The target was ribosome-recycling factor: MSNSDLEANMRKSVEATQRNFNTIRTGRANPSLLDRINVEYYGADTPLKSLASLSTPDSQTIAVQPFDMGSLALIEKAIATSDLGFTPNNDGKIIRINVPPLTEERRKEFCKLAAKYSEEGKVALRSVRRDAIDKIKKQEKEGDLSEDQSRDEQDQVQKTTDRFIAELEKHLADKEVEILKV

The starting nanobody, numbered sequentially along its chain, was: DVQLVESGGGLVQPGGSLRLSCAASGRTFGISIMGWFRQAPGKEREFIGAIRWGGGNTYYAVSEKGRFTISRDNSKNTLYLQMNSLRPEDTAVYYCAAYVRLSDDDIGSVDFYWGQGTLVTVSS

Predicted complex (target, then binder):
Amino acid sequence: MSNSDLEANMRKSVEATQRNFNTIRTGRANPSLLDRINVEYYGADTPLKSLASLSTPDSQTIAVQPFDMGSLALIEKAIATSDLGFTPNNDGKIIRINVPPLTEERRKEFCKLAAKYSEEGKVALRSVRRDAIDKIKKQEKEGDLSEDQSRDEQDQVQKTTDRFIAELEKHLADKEVEILKV
Amino acid sequence: DVQLVESGGGLVQPGGSLRLSCAASGRTFGISIMGWFRQAPGKEREFIGAIRWGGGNTYYAVSEKGRFTISRDNSKNTLYLQMNSLRPEDTAVYYCAAYVRLSDDDIGSVDFYWGQGTLVTVSS
Repeated sequence: MSNSDLEANMRKSVEATQRNFNTIRTGRANPSLLDRINVEYYGADTPLKSLASLSTPDSQTIAVQPFDMGSLALIEKAIATSDLGFTPNNDGKIIRINVPPLTEERRKEFCKLAAKYSEEGKVALRSVRRDAIDKIKKQEKEGDLSEDQSRDEQDQVQKTTDRFIAELEKHLADKEVEILKV
Repeated sequence: DVQLVESGGGLVQPGGSLRLSCAASGRTFGISIMGWFRQAPGKEREFIGAIRWGGGNTYYAVSEKGRFTISRDNSKNTLYLQMNSLRPEDTAVYYCAAYVRLSDDDIGSVDFYWGQGTLVTVSS
């Protein structure tokens, strides 16, 4: 595995974690809060973001504008039946979601969820590291790398892993500050 | 339990400077983030800024950029707010807050602590 492949795979893991962080409401409306909603559209389970334009006209409102107006009621139902706790308002053209204020108890729950997502991201990074180290050891055994070359490449994999873990920890702290300040 | 005590408030003239302190005591092991808020009479509580305890990264509300500086002294478990170029509209009760992790083994188990506040009055 080349170094550019390693970084690309680790970047994917960090980006997945960042998307999960973005689903955590902090008192600001954010379209990413709806990333996990799917709508049964013509018999197929379809991501909401494929069926509608999502925007935030103010800090407490997510606006959902369907591309196909015939899907308005289906989208409303999918939002209302999600486990995200949102109540959609359908005006016949557009759906608006009011994002309720954060309570202290809910804030603690969100911090716990963010920490869980961060730990899952770290596990993913360690798995990418393990796969990369295994490939380097195979190359050494097959004679493609000297013992010194193999050790140097393993050290580089570890350094790259540590850098991405540190970035992920920084993203967690950024999210925790966002939760604290509201 | 963590206890937060603010100090350094008082009367200061416009254009002056003041340094607030927030001393943390008790079970301070788990402090992850500390921050400053203020509440002027008749207004909602307003975020000023925060600092990540381990890494020292600082975060400021856009409105306070350039006049206020947050720092800390980890050996004393003390958070500071340096306020410069003070204006009458900075008059408020200033609060310290801490975000605390309760256990290494229970990732995401957290608590929030608030000080009692220190009054800053900016007036001629």

All structures and outcomes here came from computational prediction, and none was measured in an experiment.

The first candidate, V110A, was expected to hurt badly. In the nanobody's CDR3 loop, V110 had rested against target C111, and with alanine there, no reliable binding arrangement was predicted. Alanine lacks valine's two branching methyl groups, so it probably left a gap against the target helix.

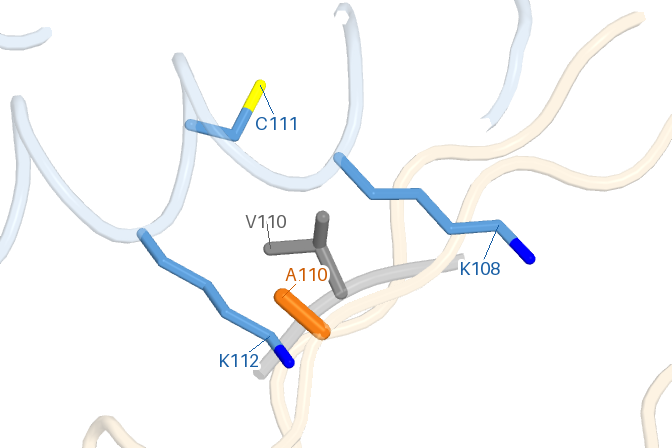
V110A near target K108, C111 and K112, with the old side chain in gray, the new one in orange and target residues in blue. In every panel, a dashed line is a polar contact in that particular model; a bond that most other predictions lack is treated as absent in the text.

For S32R, in CDR1, the predicted effect was positive. Serine had only grazed target E176, whereas arginine lay against it and formed a salt bridge. A long, positively charged side chain seemed well suited to reaching this acidic residue, and S32R joined the baseline.

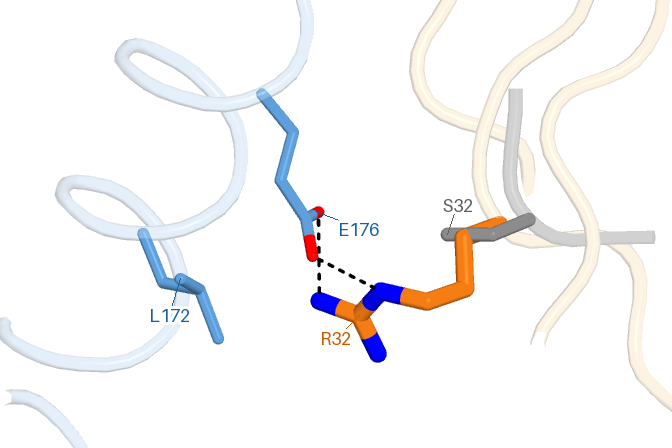
S32R beside target L172 and E176.

I107Y, in CDR3, was expected to help. Isoleucine had contacted target A115 and E119. Tyrosine kept both and added K116, while binder F112 gained contact with target K108. The broad ring probably covered more of the helix surface, where a lysine's hydrocarbon stem can serve as a packing partner. This substitution was carried forward too.

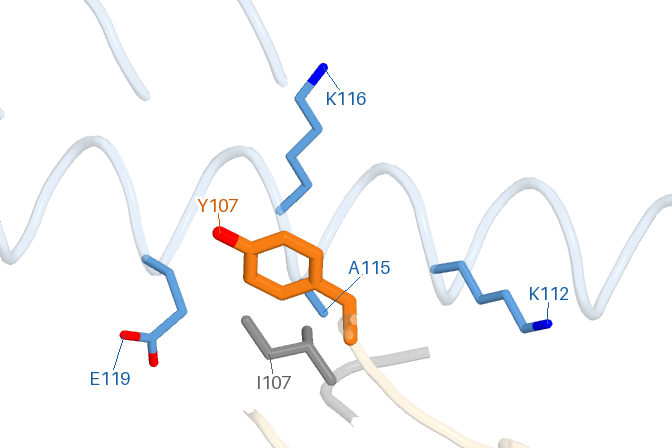
I107Y with target K112, A115, K116 and E119.

The predicted effect of I33A was strongly negative. This CDR1 isoleucine had nestled against target V177 and L180, and the alanine variant could not be placed with confidence. A lone methyl group was probably too small to cover that hydrophobic patch.

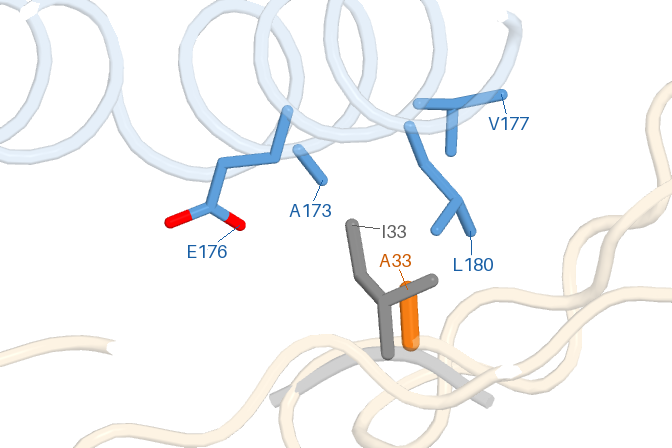
I33A among target A173, E176, V177 and L180.

R52K, in CDR2, was expected to hurt considerably. Lysine kept both the positive charge and arginine's contact with target A173, and binder Y99 even gained a hydrogen bond to target E176. The contacts did not explain the drop, and the baseline retained arginine.

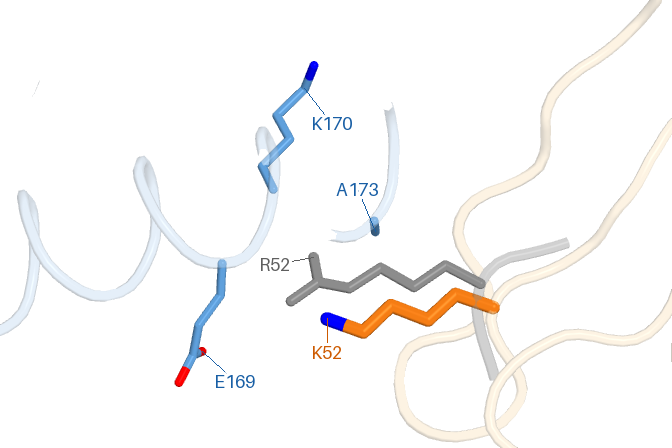
R52K near target E169, K170 and A173.

With R52V/Y107R, the predicted effect was roughly neutral. Valine only brushed target A173, and arginine at binder position 107 found no steady partner to replace tyrosine's contacts. The hydrogen bond from binder Y99 to target E176 appeared again. Neither substitution was isolated, but the pair suggested that R52 was not indispensable in every setting. The baseline stayed as it was.

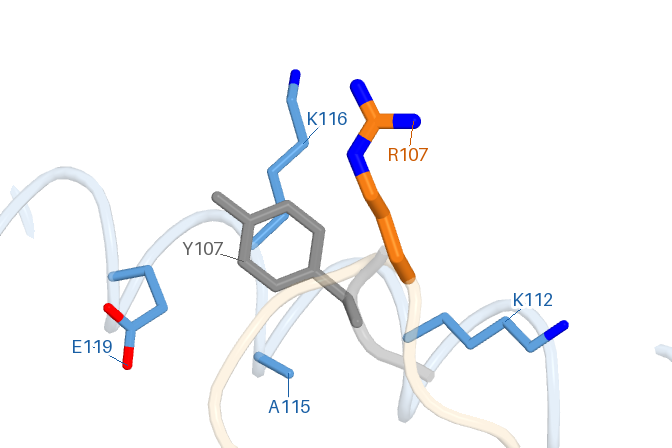
Y107R with target K112, A115, K116 and E119.

D111G, in CDR3, was expected to make little difference and was not kept. Aspartate had formed a salt bridge with target K108, which glycine hardly reached. The bridge may have contributed little overall, as often happens when water competes for charged groups.

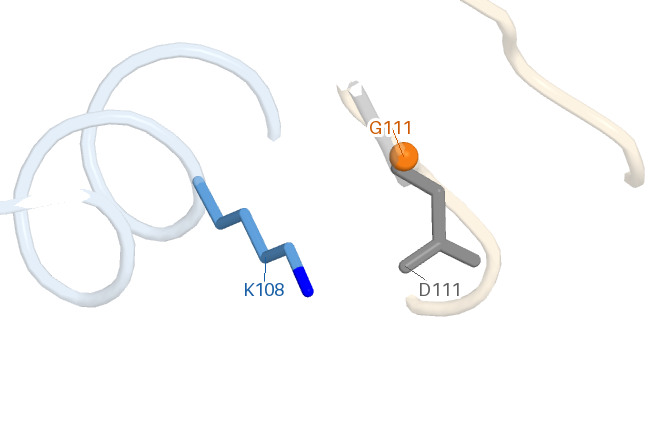
D111G beside target K108.

A50F/R101W had a large negative predicted effect. Binder A50 in CDR2 had touched target V177, and binder R101 in CDR3 had touched target A115. With both replaced by aromatics, no convincing complex emerged. Crowding was a plausible cause, especially where a ring replaced alanine, but either substitution could have been responsible.

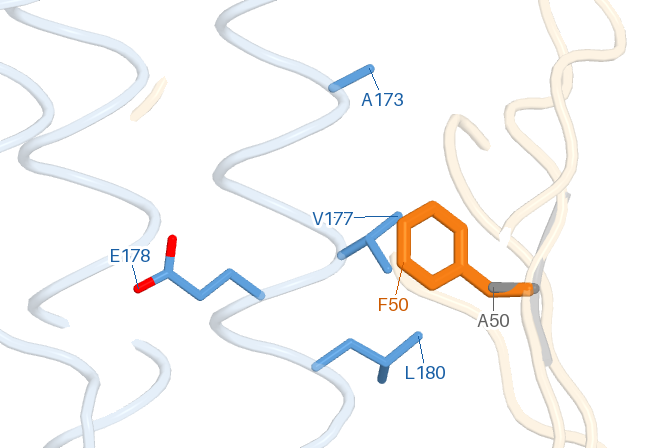
A50F, overlaid on the baseline's pose, near target A173, V177, E178 and L180.

Y99G was expected to hurt severely. This CDR3 tyrosine had spanned target C111 and E176, and the glycine variant had no dependable placement. Removing the side chain probably emptied the space between those residues and may also have loosened the loop.

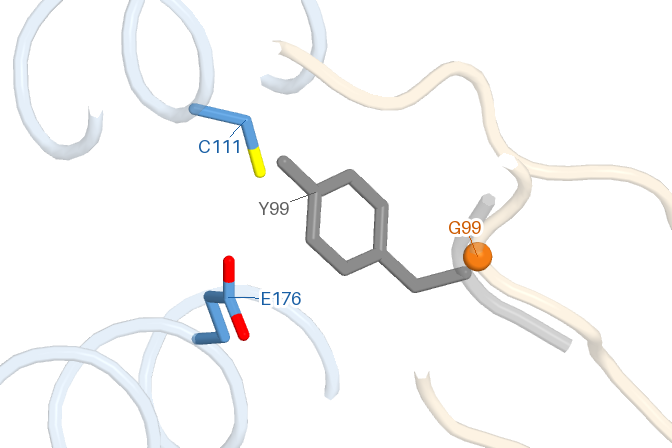
Y99G with target C111 and E176.

For I33N/Y107Q, the predicted effect was sharply negative. Binder I33 had contacted target V177 and L180, and binder Y107 had covered target A115, K116 and E119. With polar amides at both positions, the modelled complex became uncertain. The earlier I33A result made the loss of isoleucine a likely contributor, though this pair could not establish that.

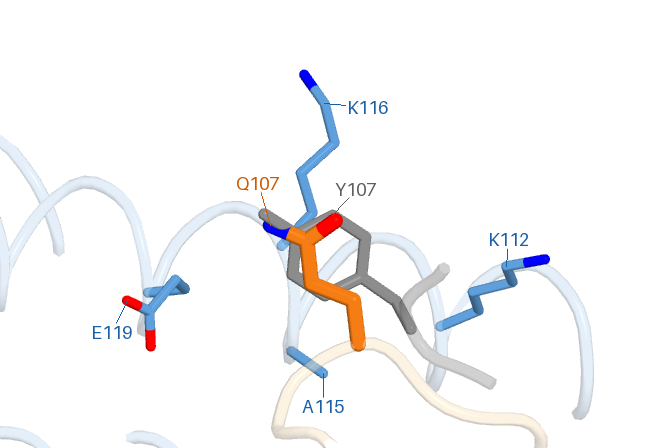
Y107Q near target K112, A115, K116 and E119.

Y99R was expected to hurt a great deal. Tyrosine's packing against target C111 and E176 gave way to a complex that could not be modelled confidently. Although E176 offered an opposite charge, this position seemed to need nonpolar bulk, unlike binder position 32, where arginine had helped.

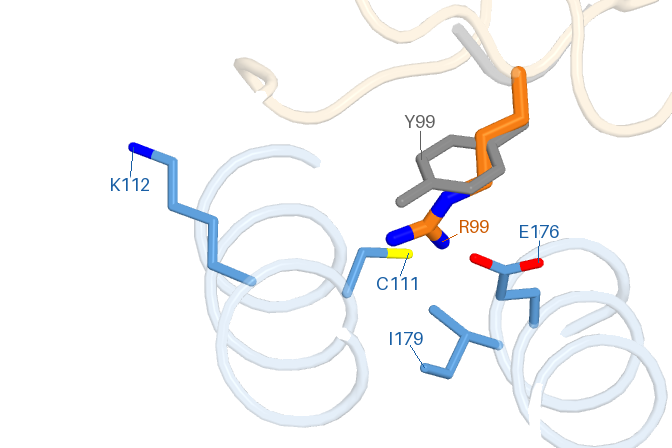
Y99R, superimposed on the baseline's pose, with target C111, K112, E176 and I179.

The predicted effect of R52N/Y99R was heavily negative. The original residues had touched target A173 and the C111 and E176 pair, respectively, and their replacements yielded no trustworthy arrangement. Since Y99R alone had done the same, this candidate revealed little about asparagine.

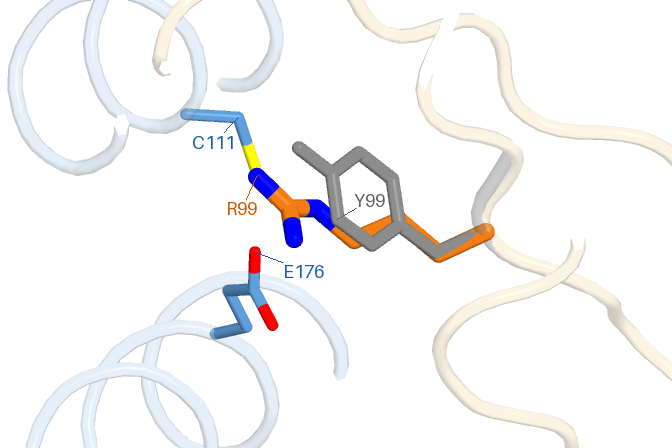
Y99R from the paired candidate, laid over the baseline's pose, beside target C111 and E176.

I33S/Y99F was expected to hurt substantially. In the baseline, binder I33 met target V177 and L180, while binder Y99 met target C111 and E176. The variant's position on the target was unresolved. Phenylalanine kept the ring, so the small, polar serine was the likelier culprit, but a cost from losing tyrosine's hydroxyl could not be excluded.

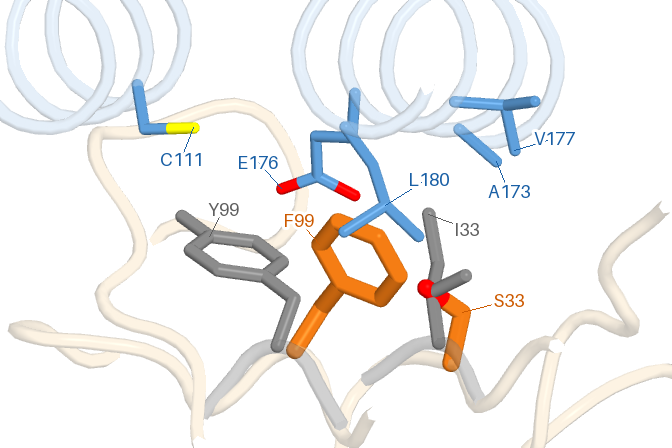
I33S/Y99F, overlaid on the baseline's pose, among target C111, A173, E176, V177 and L180.

Y99I/F112V, both in CDR3, had a positive predicted effect and became the baseline. Isoleucine kept tyrosine's contacts with target C111 and E176 and added L180. Phenylalanine had touched target R107, K108, C111 and L180, of which valine retained only R107.

Elsewhere, binder R32 gained packing against target L172, binder D111 did so against target K108, and framework R45 formed a salt bridge with target E104. Binder V110 lost contact with target K108 and K112. The two smaller hydrophobic side chains may have let the surfaces settle into a better fit, though neither could be credited alone.

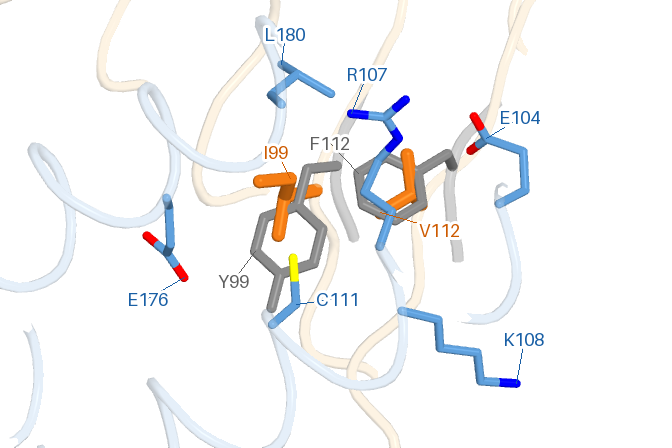
Y99I/F112V with target E104, R107, K108, C111, E176 and L180.

V112S was expected to hurt markedly. Valine had leaned on target R107, and serine left the nanobody without a credible docking position. The site probably still needed a nonpolar side chain to lie along the arginine's stem.

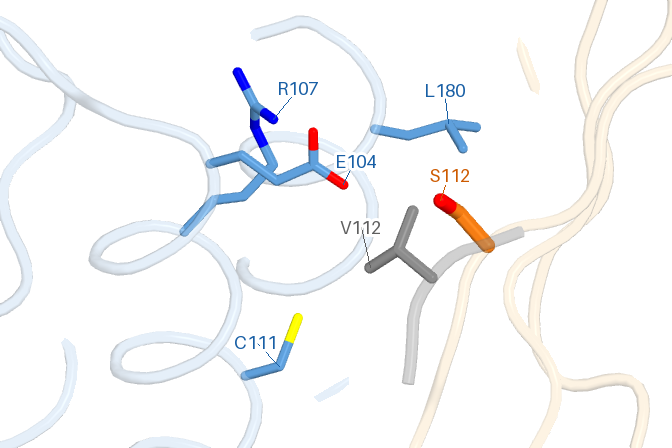
V112S near target E104, R107, C111 and L180.

The best design overall carried S32R/Y99I/I107Y/F112V. Its interface was modelled with confidence, and it was predicted to be far better than the start: DVQLVESGGGLVQPGGSLRLSCAASGRTFGIRIMGWFRQAPGKEREFIGAIRWGGGNTYYAVSEKGRFTISRDNSKNTLYLQMNSLRPEDTAVYYCAAIVRLSDDDYGSVDVYWGQGTLVTVSS

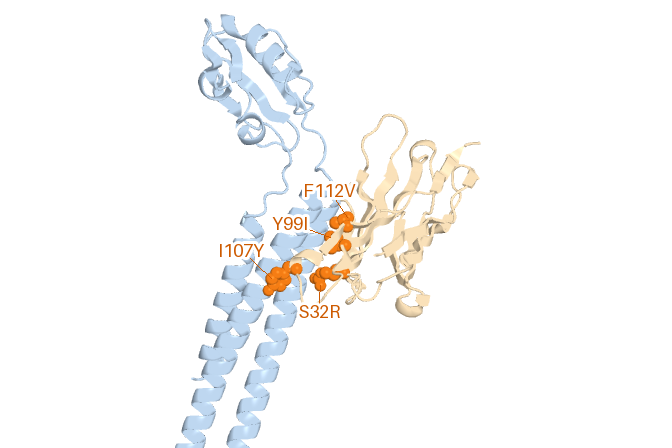
The whole final complex, with the target in pale blue, the nanobody in pale orange and the substituted side chains as orange spheres.

Taken together, the predictions favored hydrophobic coverage of target C111, V177 and L180, supplied by binder I33, I99 and V110, with binder V112 against target R107. Around that core, they favored arginine at binder position 32, which paired with target E169 and E176 in the final model, and tyrosine at 107 over target A115 and K116. The salt bridge from binder D111 appeared optional.

On the binder, the predictions argued against tiny side chains at 33, 99 and 110, serine at 112, arginine at 99 and lysine at 52. Polar residues at 33 and bulky aromatics at 50 and 101 also fared poorly, though only in paired substitutions. The favored pattern was a core of medium-sized, branched hydrophobic residues, bordered by side chains long enough to reach the target's charged surface.